User: The target is an avian beta-galactoside-binding lectin: MSCQGPVCTNLGLKPGQRLTVKGIIAPNAKSFVMNLGKDSTHLGLHFNPRFDAHGDVNLIVCNSKKMEEWGTEQRETVFPFQKGAPIEITFSINPSDLTVHLPGHQFSFPNRLGLSVFDYFDTHGDFTLRSVSWE

The starting nanobody, numbered sequentially along its chain: QVQLQESGGGLVQAGGSLRLSCAASRSISYFYSINWYRQPPGMQRELVATISGGGTANYADSVKGRFTISRDRARNTVYLQMNSLKPEDTGVYYCNADKDYYSDSDSNGYWGQGTQVTVSS

Predicted complex (target, then binder):
């Protein structure tokens, strides 16, 4: 298991475990991304809060990626983020889905790839990573 | 190694219709989004419509209700159906695809050669 900057590999996350990500949203943020999966070409969850990006305003877009191909988007309208603010996001691994825990809100995303282990995490965009922890 | 090729442009009278096609050399699902831009004579390129990998469409205000973006995943093709055309719709229409989900990365974008649309009054 290793993290180098915004990328963590060999996490070994299994059902019953969770990953907690803490950091700061940029003051002029347009969007940020957190990916969790097997590797960069196999994402069980692409998590993309959009303040103002891709024609979306204050919307969370989630998707999967398998062998470099994107799946069908899941869109969440509850948007508990503020530009410039610290945020804590927790991803719980369940047998058939993932639960995304946000301030005052949670939602599930199906494990479309059928991953039994989540080894890969990265973050990108208008987000400064402070810590990644798992249990 | 990604190529995008537009077709379907031409001359049409106001009130008419055209359907543009953008054939991709890769699966539509390979791209994060596929977009149509247009460049009116003497003006900058402007976004017309976008379709995400999940099939969600967004449109510029100037074309809402008249244009429809769609896809055929079996043919790796994205279409722009343009109805009720106006002279101000005249321009070169470009297919554009983003592989990357980070919005300001032009290095991952792919552009077609463009197809001319001319709407006469």

Expert: Every structure and binding verdict here is a prediction from a modeled interface, not a measurement.

User: Does changing the binder's threonine 56 to histidine make binding tighter, looser or the same?

Expert: Tighter, by prediction. This CDR2 position rests against the target's Arg75 before and after, but a flat ring may suit arginine's flat, charged end better than threonine does. This becomes the working design.

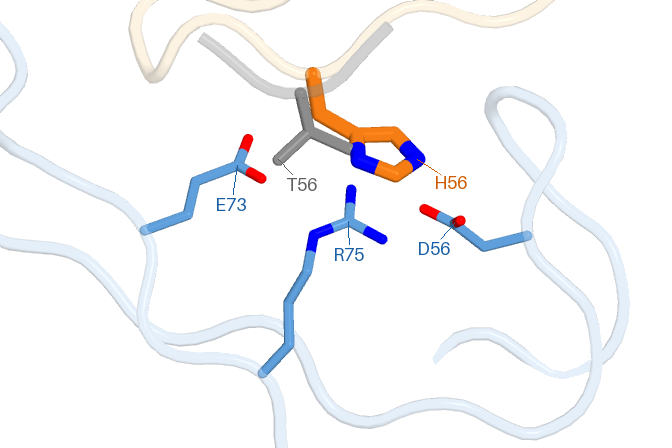
Threonine 56 to histidine near the target's Asp56, Glu73 and Arg75, with the old side chain gray, the new one orange and target residues blue. Each close-up shows one of several predicted models, with close polar atoms joined by dashes; the text goes by what most predictions agree on, which may be fewer bonds.

User: What is the expected outcome of tyrosine 102 to tryptophan?

Expert: Probably unchanged binding. The larger CDR3 ring settles against the target's His124, which tyrosine only grazes, but neighboring Tyr101 loses hydrogen bonds to the target's His54 and His124. Gain and loss may cancel, and Tyr102 stays.

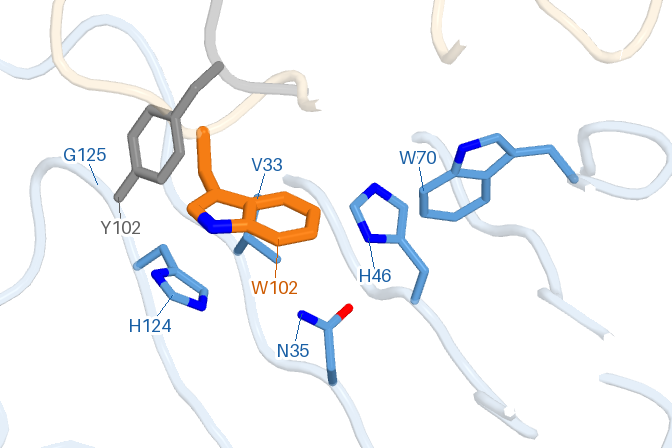
Tyrosine 102 to tryptophan, with the target's Val33, His46, Trp70 and His124.

User: Would a candidate with tyrosine 32 to methionine, histidine 56 to lysine and asparagine 58 to threonine bind less well than the working design?

Expert: Yes, less well, as modeled. In CDR1, Met32 still touches the target's His54 and Trp70 but lacks tyrosine's hydrogen bonds to His46, Asn48 and Arg50. Lys56 forms a salt bridge with the target's Asp56, yet brings positive charge close to Arg75. Thr58 gives up the hydrogen bond to the target's His54 backbone. Any of these could contribute, and none is kept.

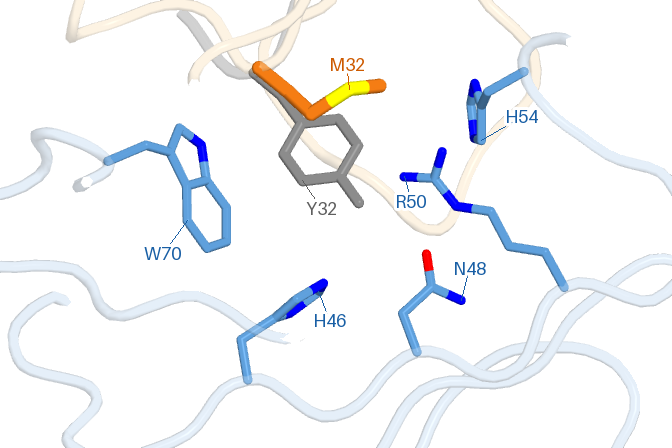
Tyrosine 32 to methionine, with the target's His46, Asn48, Arg50, His54 and Trp70.

User: Do serine 52 to histidine, glycine 54 to lysine and tyrosine 101 to leucine give the target a stronger partner?

Expert: No, a weaker one is predicted. In CDR2, His52 trades serine's hydrogen bond with the target's Glu73 for one with the His54 backbone, and Lys54 reaches the target's Thr72. Leu101 keeps contact with the target's Val33 but loses tyrosine's hydrogen bonds and its packing against His46 and His124. A purely hydrophobic side chain may suit this polar spot poorly, though the replacements cannot be judged separately.

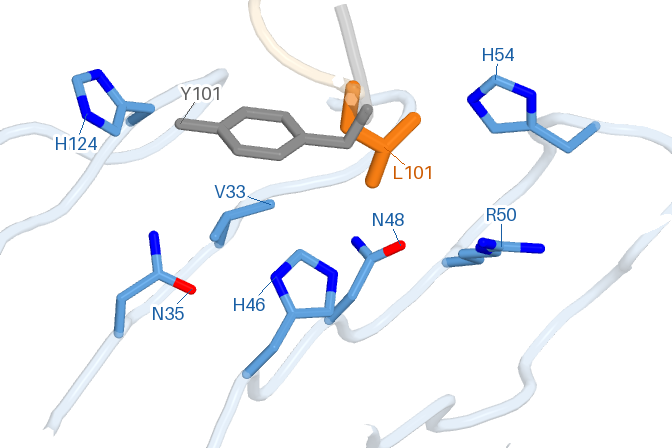
Tyrosine 101 to leucine, with the target's Val33, His46, His54 and His124.

User: How does a candidate with tyrosine 30 to arginine, serine 52 to threonine and glycine 53 to leucine fare?

Expert: It fares far worse in the prediction. In the working design, Tyr30 lies against the target's Glu68, Ser52 bonds to Glu73 and Gly53 skims Gly71. The candidate cannot be placed reliably on the target, so there are no new contacts to explain the drop.

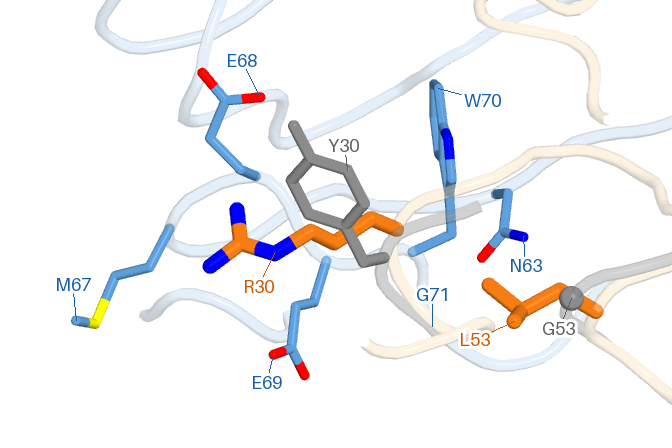
Tyrosine 30 to arginine and glycine 53 to leucine, with the target's Glu68, Trp70 and Gly71.

User: What's the effect of serine 52 to glycine, glycine 53 to proline and tyrosine 101 to asparagine?

Expert: Strongly positive for predicted binding. Gly52 gives up the bond to the target's Glu73, while Pro53 gains contact with Trp70, plausibly laying its ring against the indole and stiffening CDR2. Asn101 exchanges tyrosine's broad packing for hydrogen bonds to the target's His46, Asn48 and His54, a natural role for a small amide that both donates and accepts them.

Elsewhere, the binder's Ser27 bonds to the target's Glu69 and its Asp100 forms a salt bridge with Lys65, although its Tyr32 loses the bond to His46. The gain belongs to the three replacements as a set, and all enter the working design.

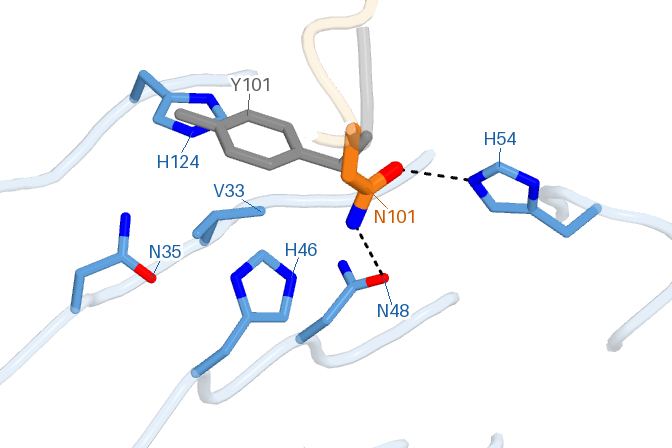
Tyrosine 101 to asparagine, with the target's His46, Asn48, His54 and His124.

User: And your verdict on histidine 56 to valine?

Expert: Looser, by prediction. Valine touches the target's Glu73 instead of Arg75. Losing the ring against arginine is the likely cost, so histidine stays.

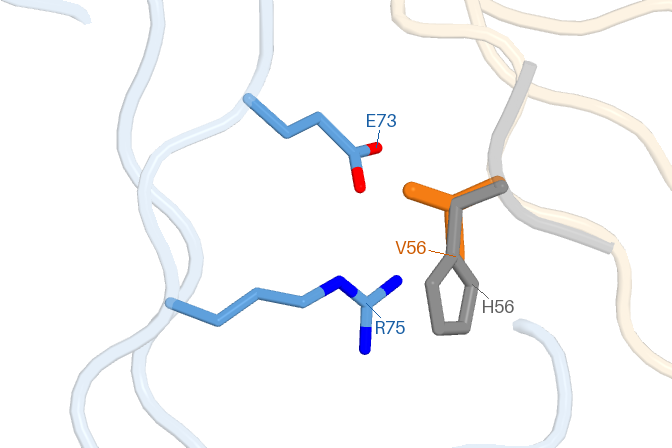
Histidine 56 to valine, with the target's Glu73 and Arg75.

User: What should I expect from isoleucine 34 to threonine, histidine 56 to isoleucine and asparagine 101 to tyrosine?

Expert: Probably greatly diminished binding. Binder position 34 has no lasting target contact either way, and Ile56 still meets the target's Arg75. Tyr101 lies against the target's Val33, His46 and His124 without asparagine's hydrogen bonds, and the Ser27 bond to Glu69 disappears. The missing bonds are a plausible cause, but the other replacements may share the blame.

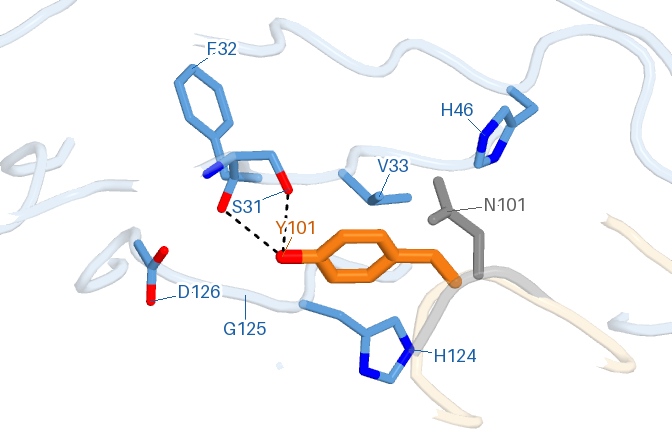
Asparagine 101 to tyrosine, with the target's Val33, His46 and His124.

User: Would aspartate 100 to tryptophan bind less well?

Expert: Yes, far less well, as modeled. Tryptophan gains packing against the target's Trp70 and His124 but forfeits the salt bridge with Lys65. Next door, Asn101 loses its bonds to the target's His46 and Asn48. This single replacement suggests that added bulk cannot make up for the charge pair and the polar network beside it.

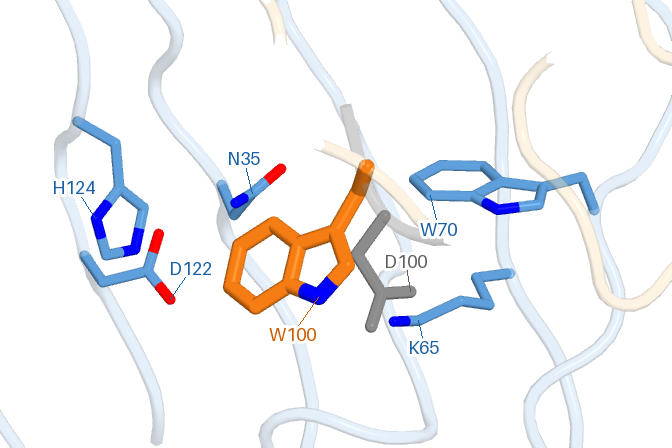
Aspartate 100 to tryptophan, with the target's Lys65, Trp70 and His124.

User: Do serine 33 to arginine, proline 53 to leucine and tyrosine 102 to phenylalanine make a stronger partner?

Expert: No, a much weaker one is predicted. Arg33 presses on the target's His54, which serine only brushes, but sits near Arg50, where like charges may repel. Leu53 and Phe102 keep their respective contacts with the target's Trp70 and His124, although leucine lacks proline's rigidity. The binder's Ser27 and Asn58 also lose hydrogen bonds, and no single cause can be isolated.

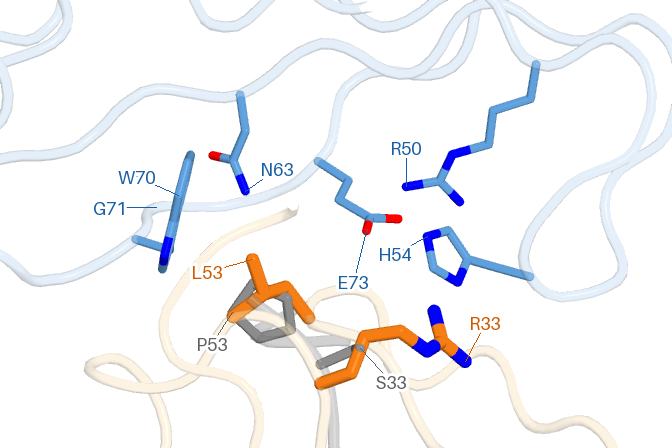
Proline 53 to leucine and serine 33 to arginine, with the target's Arg50, His54 and Trp70.

User: How does serine 27 to tyrosine compare with the working design?

Expert: It fares about equally in the prediction. Tyrosine loses serine's hydrogen bond to the target's Glu69 and only skims Met67, Glu68 and Glu69. The binder's Ser29 picks up a bond to Glu69, which may compensate. Ser27 stays.

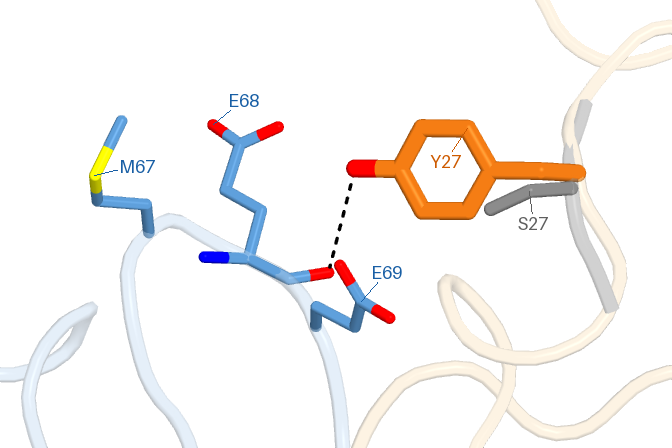
Serine 27 to tyrosine, with the target's Met67, Glu68 and Glu69.

User: What's the effect of tyrosine 102 to valine?

Expert: Neutral for predicted binding. Valine scarcely reaches the target's His124, against which tyrosine now packs. Since tryptophan also makes little difference here, that contact seems to matter little. Tyr102 stays.

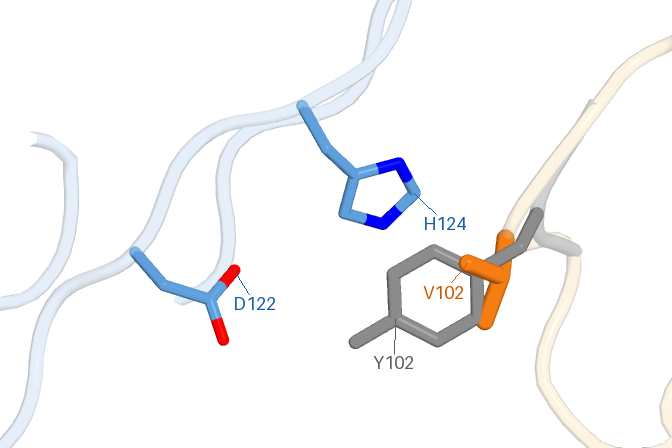
Tyrosine 102 to valine, with the target's Asp122 and His124.

User: Is binding tighter, looser or the same with tyrosine 30 to histidine, phenylalanine 31 to tryptophan and proline 53 to lysine?

Expert: Much looser, by prediction. His30 keeps contact with the target's Glu68 and adds Glu69 and a backbone bond to Trp70, while Ser29 loses those same two contacts and Ser27 loses its bond. Trp31, like phenylalanine, hardly meets the target's Trp70. Lys53 still touches Trp70 and gains a salt bridge with Glu69. The new contacts apparently fail to offset a rearranged CDR1 and the loss of proline.

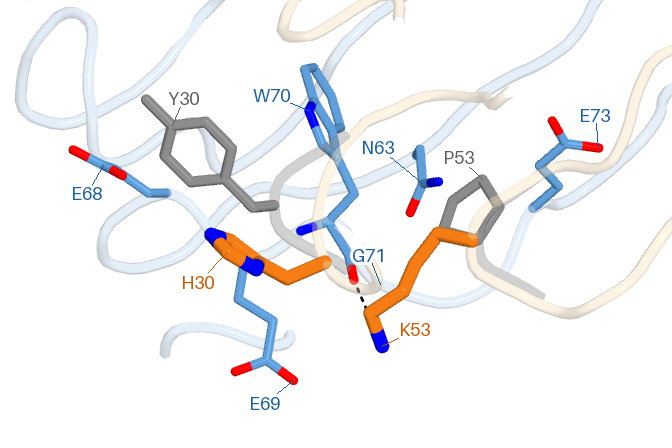
Proline 53 to lysine and tyrosine 30 to histidine, with the target's Glu68, Glu69 and Trp70.

User: What is the expected outcome of serine 29 to tryptophan, lysine 99 to proline and asparagine 101 to tyrosine?

Expert: Probably much reduced binding. Trp29 preserves serine's contacts with the target's Glu69 and Trp70. Pro99 keeps a backbone bond to Trp70 but loses lysine's salt bridge with Glu68, which the binder's Arg26 takes up. Tyr101 bonds to the target's Ser31 and touches His54, abandoning asparagine's bonds to His46, Asn48 and His54. Both CDR3 replacements are plausible causes.

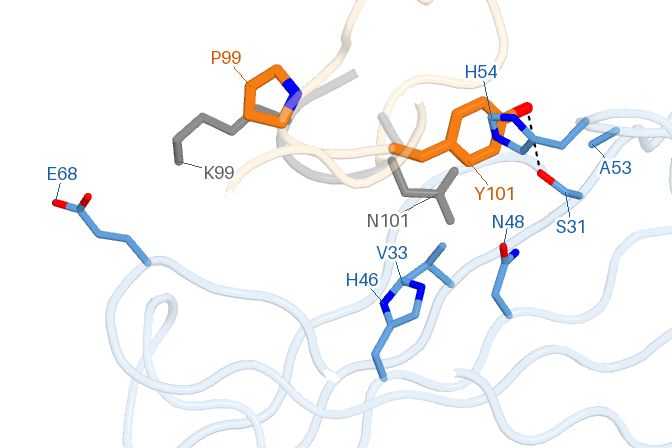
Asparagine 101 to tyrosine and lysine 99 to proline, with the target's Ser31, His46, Asn48, His54 and Glu68.

User: Would histidine 56 to valine, asparagine 101 to tyrosine and serine 105 to alanine bind less well?

Expert: Yes, far less well, as modeled. Val56 touches the target's Arg75 this time, and binder position 105 stays clear of the target. Tyr101 again swaps hydrogen bonds for packing, and both the Ser27 bond to the target's Glu69 and the Asp100 bridge to Lys65 vanish. Valine alone costs less, so Tyr101 probably adds to the damage.

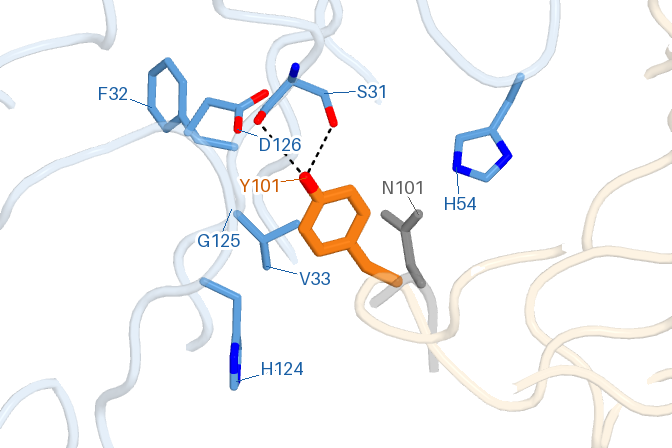
Asparagine 101 to tyrosine, with the target's Val33, His54 and His124.

User: Does histidine 56 to asparagine give the target a stronger partner?

Expert: No, a weaker one is predicted. Asparagine still lies against the target's Arg75, but the binder's Asn58 loses its hydrogen bond to the target's Asp56. Polarity alone apparently cannot substitute for histidine's ring.

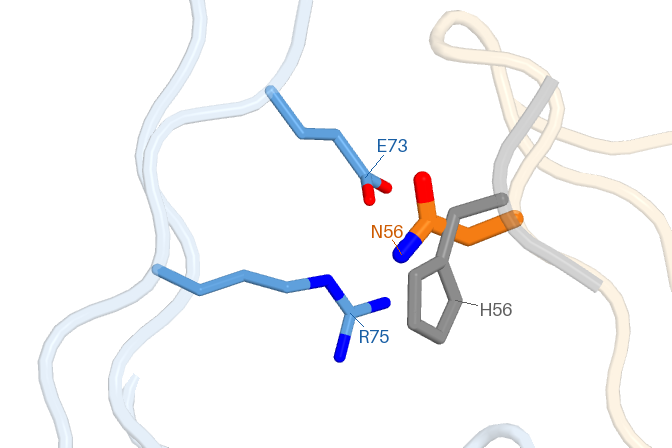
Histidine 56 to asparagine, with the target's Glu73 and Arg75.

User: Which design comes out best, and what does this target want?

Expert: The best carries threonine 56 to histidine, serine 52 to glycine, glycine 53 to proline and tyrosine 101 to asparagine. It has a confidently modeled interface and is predicted to bind far better than the start: QVQLQESGGGLVQAGGSLRLSCAASRSISYFYSINWYRQPPGMQRELVATIGPGGHANYADSVKGRFTISRDRARNTVYLQMNSLKPEDTGVYYCNADKDNYSDSDSNGYWGQGTQVTVSS

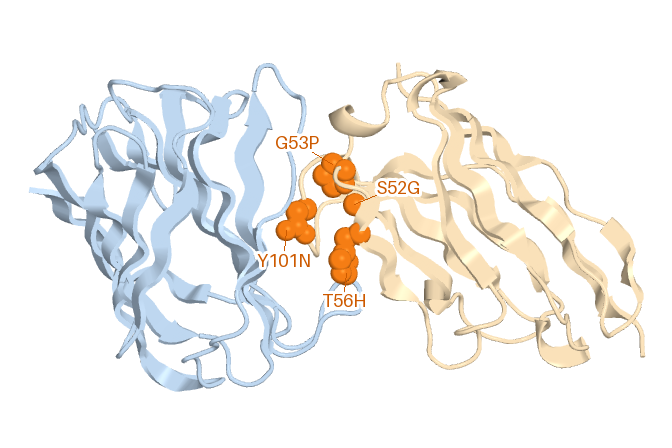
The whole final complex, with the target pale blue, the binder pale orange and the side chains that differ from the start as orange spheres.

The predictions favor a small amide at binder position 101, bonding to the target's His46, Asn48 and His54, and a proline at 53 against Trp70, though these arrive together with Gly52. Single replacements support histidine at 56 against the target's Arg75 and aspartate at 100 opposite Lys65.

The favored design also keeps Tyr32 against the target's His46, Arg50, His54 and Trp70, Asn58 bonded to His54 and Asp56, and Ser29, Tyr30 and Lys99 along Glu68 to Trp70. Binder positions 27 and 102 tolerate the replacements tried.

The predictions disfavor tryptophan at 100 and valine or asparagine at 56. With less certainty, since these come only in combinations, they also argue against tyrosine or leucine at 101, giving up Pro53, and positive charge near the target's Arg50 or Arg75.